Shaping a nanobody against a LuxR-type regulator

The target is a LuxR C-terminal-related transcriptional regulator from Streptomycetaceae, possibly a single domain of the full protein.

Target sequence: MTHDHLDRLRIAADRTKGLSRRRAEVLDLIGKDFSNQEIAALLQIEERTVKAHTAALFEQLGVGSRIQLAQAALLCRLEDCT

Starting nanobody: QVQLQESGGGLVQAGSSLRLACAATGSIRSLSAIGWYRQAPGKQRGMVAIINIGGEAYYADSVKGRFTISRDNAKNTVYLQMNSLKPEDTATYYCHAIRITPLYGGVYLDHYWGQGTQVTVSS

Predicted starting complex, target first:
Amino acid sequence: MTHDHLDRLRIAADRTKGLSRRRAEVLDLIGKDFSNQEIAALLQIEERTVKAHTAALFEQLGVGSRIQLAQAALLCRLEDCT
Amino acid sequence: QVQLQESGGGLVQAGSSLRLACAATGSIRSLSAIGWYRQAPGKQRGMVAIINIGGEAYYADSVKGRFTISRDNAKNTVYLQMNSLKPEDTATYYCHAIRITPLYGGVYLDHYWGQGTQVTVSS
């Protein structure tokens, strides 16, 4: 991971401070490698609702893939950014 | 502390049925979900079916219509009814439970796994 990629992930991790509680939970579960069905079961919501939260996370955090969401979540956890 | 014990596995022919049981001990009142995962040799462990605290069931696409998860609260037991078994269903089946606790900015998870029970489906 280059310094530029790490800086972009740090920006995404910092933006997690503005997430709603439910979106923060979804992001954290993505970082823990849960599928949309598993997240839906754990949070007692529909899978389509998980997909909607994921789409909003892409926009709000400025990342383009589920892998980048997971990386941002992991970085946030490692740096205790919430 | 929750302990999980699976039973009901075995060797069956394709097209047969089996019912797995997962008996839970300890405090299950705060469990968020309980269900079944399976792992075949050389593959990653994958979700089969989950039933959450609200009674909603979720299934992997590969088992929809063939498998049914259910919960017997009086016996503190979760069942997996497996119908129309295929050789592709051959795996070790694990009972899995999760307690999820909301945290500031995320969640905390407690995981509980059973020992696994072997299901082998011959062609």
């Amino acid at each position: 991971m280059t310094h530029d990629h790490l800086d972009r992930l740090r920006i995404a991790a910092d933006r997690t401070k503005g997430l709603s509680r439910r979106r923060a939970e979804v992001l954290d579960l993505i970082g823990k490698d849960f599928s949309n069905q598993e997240i839906a079961a754990l949070l007692q919501i529909e899978e389509r609702t998980v997909k909607a939260h994921t789409a909003a996370l892409f926009e709000q955090l400025g990342v383009g893939s589920r892998i980048q969401l997971a990386q941002a979540a992991l970085l946030c956890r490692l740096e205790d950014c919430t | 502390q929750v302990q999980l014990q699976e039973s009901g596995g075995g060797l069956v022919q394709a097209g047969s049925s089996l019912r797995l049981a997962c008996a839970a001990t300890g405090s299950i009142r705060s469990l968020s979900a309980i269900g079944w995962y399976r792992q075949a040799p050389g593959k990653q462990r994958g979700m089969v079916a989950i039933i959450n605290i609200g009674g909603e069931a979720y299934y992997a696409d590969s088992v929809k219509g063939r498998f049914t998860i259910s919960r017997d609260n009086a016996k503190n037991t979760v069942y997996l009814q497996m119908n129309s078994l295929k050789p592709e269903d051959t795996a070790t089946y694990y009972c899995h439970a999760i307690r999820i606790t909301p945290l500031y900015g995320g969640v905390y998870l407690d995981h509980y796994w059973g020992q696994g029970t072997q299901v082998t489906v011959s062609s």

The target's site is mostly helical, comprising E25, D28, L29, K32, Q37, E38 and A40 through L43, with F34 and Q44 in loops. The binder's framework and CDR2 meet the stretch from Q37 onward, while CDR3 covers E25 through F34 and reaches L42. Numbering is sequential along each chain, not by an antibody scheme. Every structure and binding effect here is a computed estimate, and none has been measured.

Mutations are made in the binder, and each design is compared with its parent, the best design so far.

The thing to know about Y58F, Y108E and L109V is that together they strengthen the predicted interaction. In CDR2, F58 still lies against target A40 and A41 but loses tyrosine's hydrogen bond to the I45 backbone. In CDR3, V109 keeps target K32 and F34 but gives up L29, and position 108 has no steady contact either way. Binder I100 and H111 gain packing on target L42 and F34, respectively. No mutation can be credited alone, and all three carry forward.

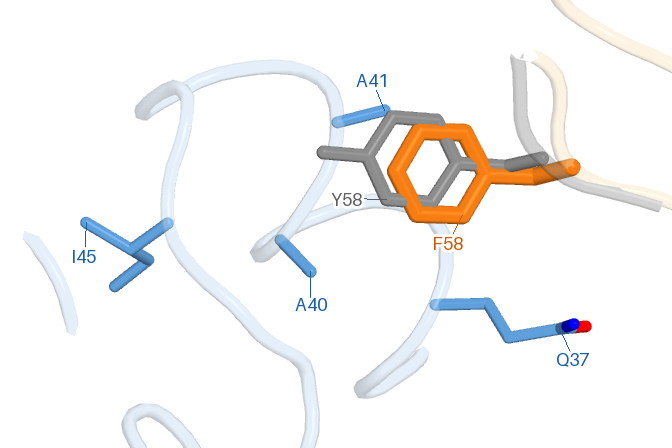
Y58F beside target Q37, A40, A41 and I45, with the old side chain gray, the new one orange and target residues blue. These views use one predicted model apiece and draw its polar contacts as dashes; a bond that most other predictions lack is treated as absent in the text.

The binder bearing P102L is predicted to stick better than its parent. The CDR3 proline only grazes target R21, whereas leucine rests against E25. Its longer side chain probably reaches the nonpolar stem of the glutamate. This design becomes the parent.

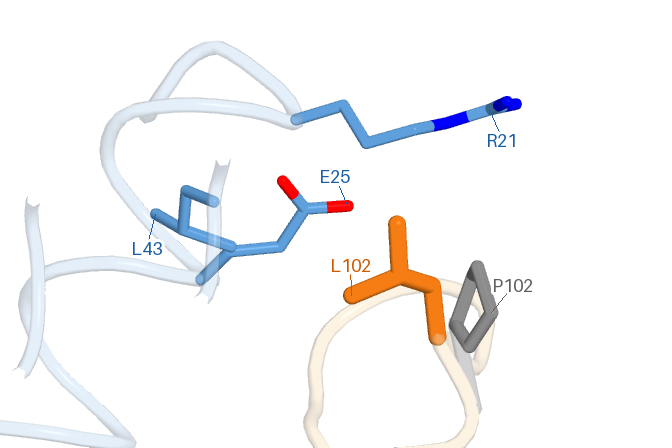
P102L with target R21, E25 and L43.

Predicted binding after F58W, I98V and G106L is much weaker. W58 adds target Q37 to its contacts, V98 keeps L42, and L106 presses on D28, which glycine hardly reached. Binder E108 gains a salt bridge to target R77, but framework Y37 stops packing on target E38. The added bulk may unsettle the fit despite the new contacts.

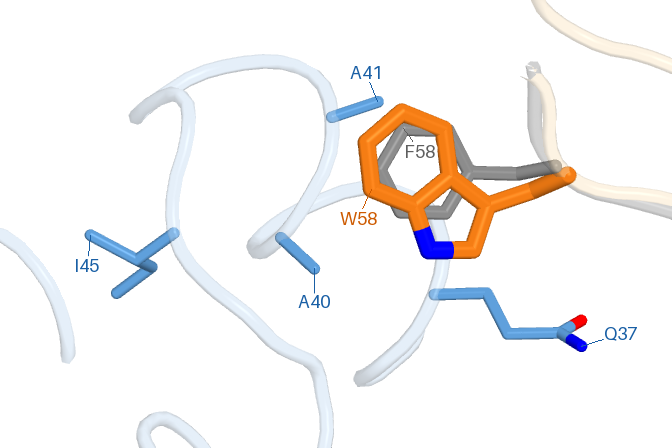
F58W with target Q37, A40, A41 and I45.

V107S, in CDR3, weakens the modelled interaction. Serine preserves the hydrogen bonds from the binder's backbone to target D28 and K32 and adds its own to both, but loses valine's packing on E25 and L29. Exposed polar groups already bond with water, so the new bonds may not repay the lost nonpolar contact.

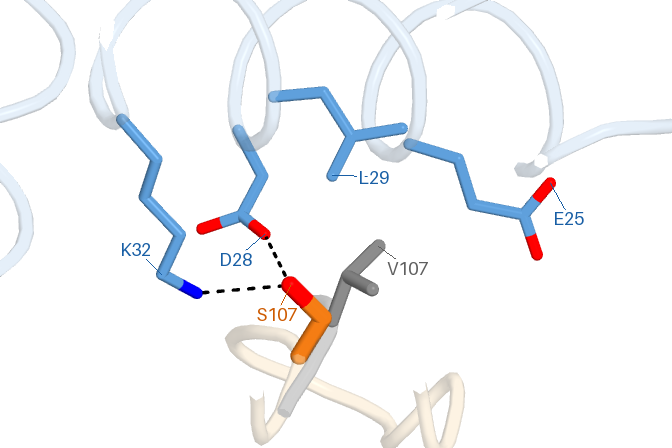
V107S with target E25, D28, L29 and K32.

The binder bearing A33L is expected to hold the target less well than the parent. This CDR1 alanine scarcely touches target L42, and leucine packs against it. The extra contact does not explain the loss, though crowding is possible.

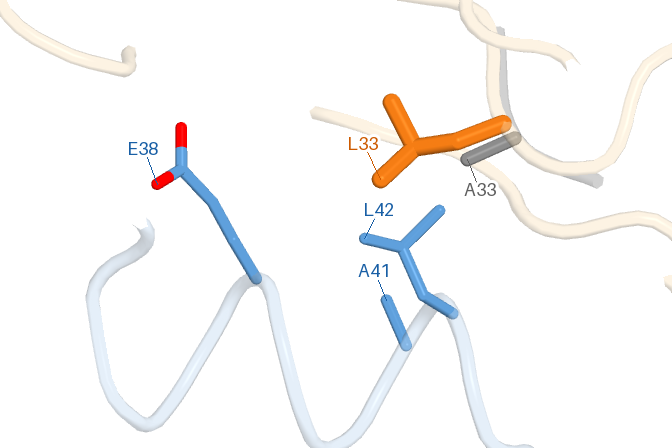
A33L with target E38, A41 and L42.

Predicted binding after G54V and G55D, both in CDR2, is about the same. V54 turns a glancing contact with target Q44 into packing, while position 55 stays free of steady contacts. The effects may be small or may cancel, and the parent is retained.

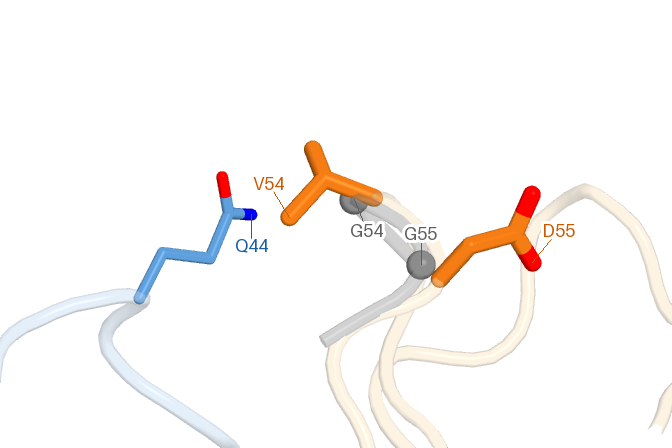
G54V and G55D with target Q44.

Together, F58Y, G106S and V107P greatly weaken the predicted interaction. The model finds no reliable placement, so new contacts cannot be read. Proline lacks the backbone NH that can donate a hydrogen bond, which could matter where the parent's V107 backbone meets target D28 and K32.

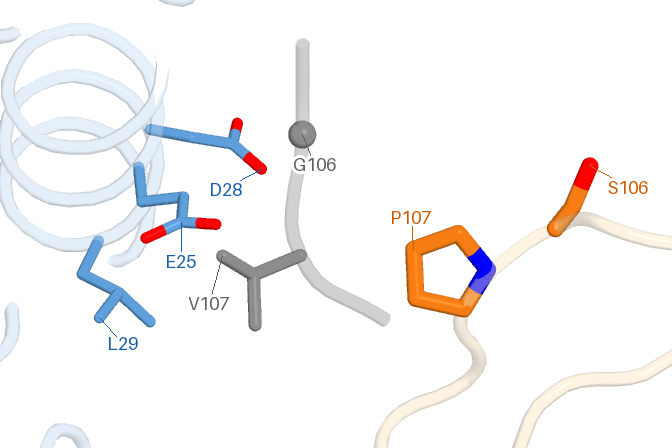
V107P and G106S overlaid on the parent's pose, with target E25, D28 and L29.

The binder bearing N52K, G54F and G106P is predicted to stick far worse than the parent, and its pose is also uncertain. In the parent, CDR2 residue N52 bonds to the backbone of target A41. A long lysine may fit poorly there, and replacing two flexible glycines could strain the loops.

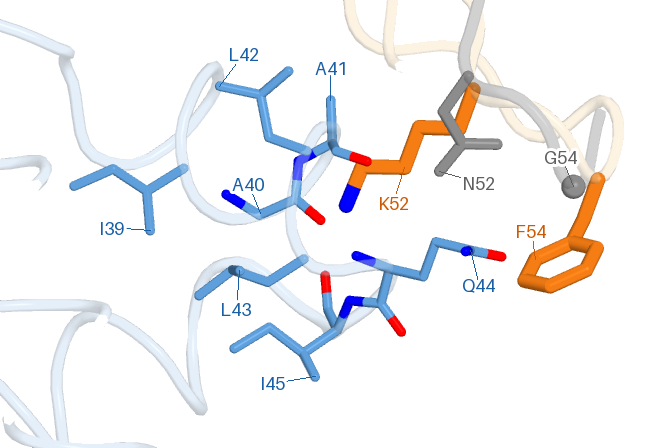
N52K and G54F overlaid on the parent's pose, with target I39 through I45.

Computed binding after G54F and G105R is much weaker. F54 packs on target Q44. In CDR3, R105 replaces a faint contact with target A24 by packing on K17 and hydrogen bonds to the T16 and L19 backbones. Meanwhile, binder N52 loses its bond to target A41, suggesting that these peripheral gains disturb the central fit.

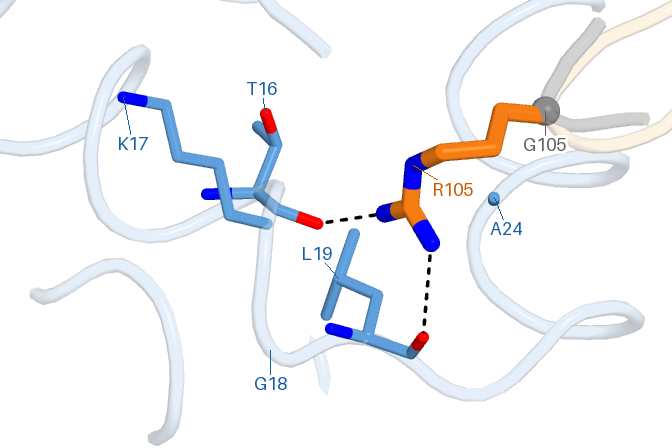
G105R with target T16, K17, G18, L19 and A24.

The thing to know about S32G is that it weakens the predicted interaction. Both serine and glycine merely brush target A41 and L42, so contacts offer no explanation. Glycine may leave CDR1 too flexible.

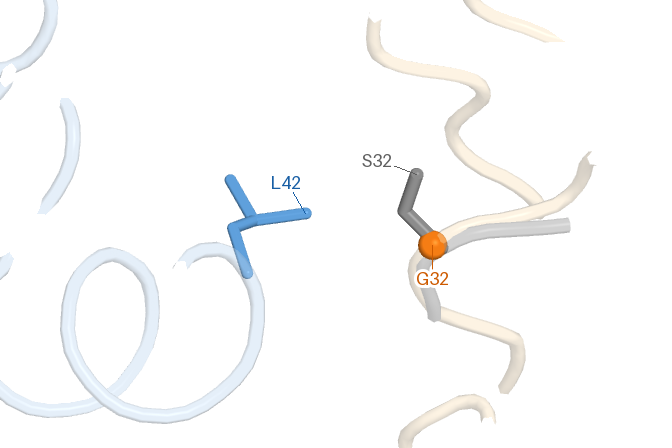
S32G with target L42.

The binder bearing N52D, I100P and H111I is expected to stick far worse than the parent, and no dependable pose emerges. Aspartate cannot donate a hydrogen bond to the target A41 backbone as asparagine can. The other mutations replace CDR3 residues that cover target L42 and F34, so the cause remains open.

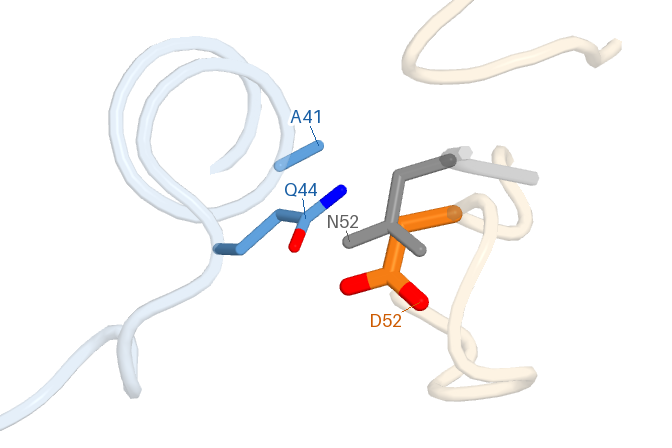
N52D with target A41 and Q44.

Predicted binding after F58L alone is much weaker. Leucine leaves target A40 and A41 for Q37 and E38. Binder Y37 and I50 lose their packing on target E38, and binder M47 loses target Q37. A flat ring over the two alanines appears to keep this whole region seated.

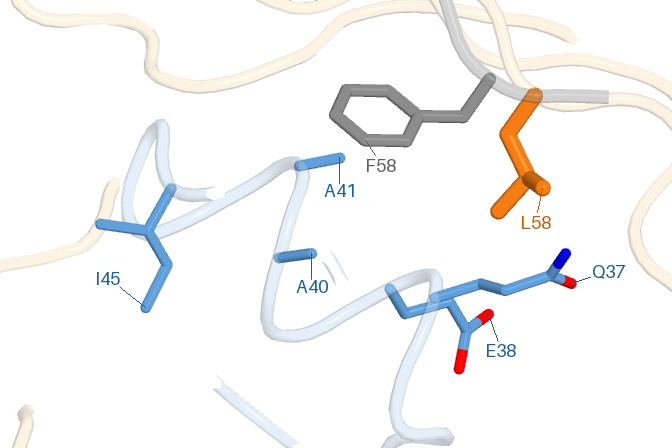
F58L with target Q37, E38, A40, A41 and I45.

Combining A33V, I100Y and L102I sharply weakens the modelled interaction and leaves the binder without a convincing placement. Two mutations add bulk near target L42, and the third reshapes the side chain resting on target E25. Crowding is plausible but cannot be assigned to one position.

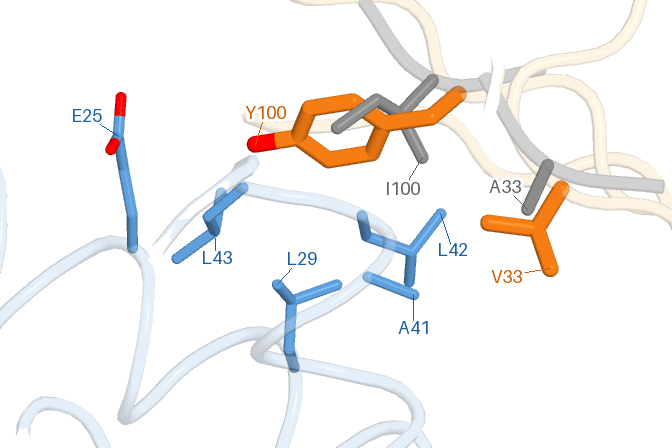
I100Y and A33V with target E25, L29, A41, L42 and L43.

The binder bearing G54V and H111Q is predicted to stick better than the parent. V54 only skims target Q44 here, as glycine did, and Q111 lies against target F34, as histidine did. The contacts do not account for the gain. G54V made little difference alongside G55D, which hints at a role for H111Q without isolating it. Both mutations carry forward.

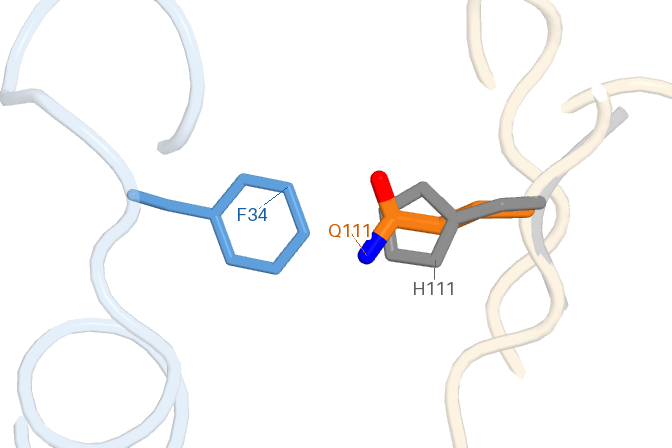
H111Q with target F34.

Expected binding after E56M and V107S is about the same. M56 gives CDR2 new packing on target Q44 and I45, while S107 again trades packing for hydrogen bonds. Binder I100 and L102 gain target L29 and L43, respectively, while binder I53 and V109 lose target Q44 and K32. Since V107S alone was unfavorable in the previous parent, methionine may be compensating. Neither mutation is kept.

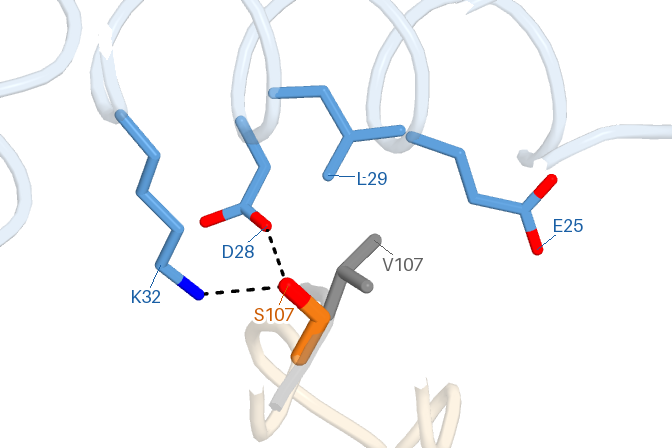
V107S with target E25, D28, L29 and K32.

Pairing S32G with I98V weakens the predicted interaction. G32 remains at the margin of target A41 and L42, and V98 keeps isoleucine's contacts with target F34 and L42. Binder V107 gains packing on target D28, and binder E108 forms a salt bridge with target R77. S32G was already unfavorable alone, so I98V need not be responsible.

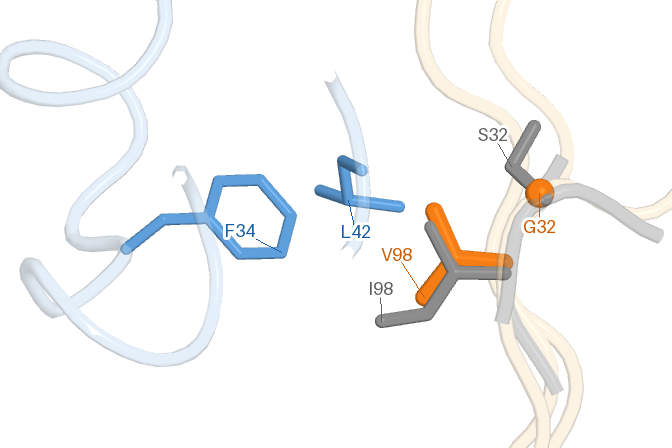
I98V and S32G with target F34 and L42.

The best design carries G54V, Y58F, P102L, Y108E, L109V and H111Q. It is predicted to bind far better than the starting nanobody, with a confidently modelled interface.

Final sequence: QVQLQESGGGLVQAGSSLRLACAATGSIRSLSAIGWYRQAPGKQRGMVAIINIVGEAFYADSVKGRFTISRDNAKNTVYLQMNSLKPEDTATYYCHAIRITLLYGGVEVDQYWGQGTQVTVSS

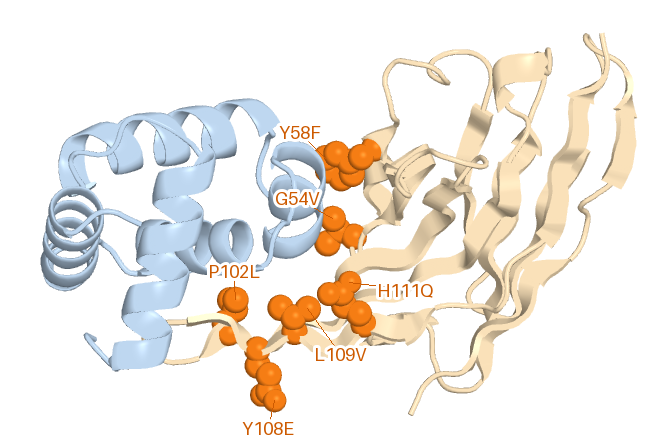
The final complex, with the target pale blue, the binder pale orange and side chains that differ from the start as orange spheres.

The predictions favor a binder that covers the target's nonpolar patches with closely fitted side chains. On one side, binder position 58 needs a ring, preferably phenylalanine, over target A40 and A41. Binder N52 supplies a compact hydrogen-bond donor to the target A41 backbone, flanked by nonpolar I50 and I53. Framework Y37 bonds to target E38, while binder M47 and the Y59 backbone hold target Q37.

On the other side, the predictions favor aliphatic residues in CDR3. Binder I98, I100 and V109 cover target F34 and L42, joined at F34 by Q111, and binder L102 rests on target E25. Binder V107 packs on target E25 and L29 while its backbone bonds to D28 and K32.

The single mutations argue against leucine at binder positions 33 and 58, glycine at 32 and serine alone at 107. With less certainty, the combined mutations argue against charge at binder position 52, phenylalanine at 54, bulk at 105 or 106, and new prolines in CDR3. Extra contacts are not reliably favorable, especially when they come at the expense of those around target E38 and A41.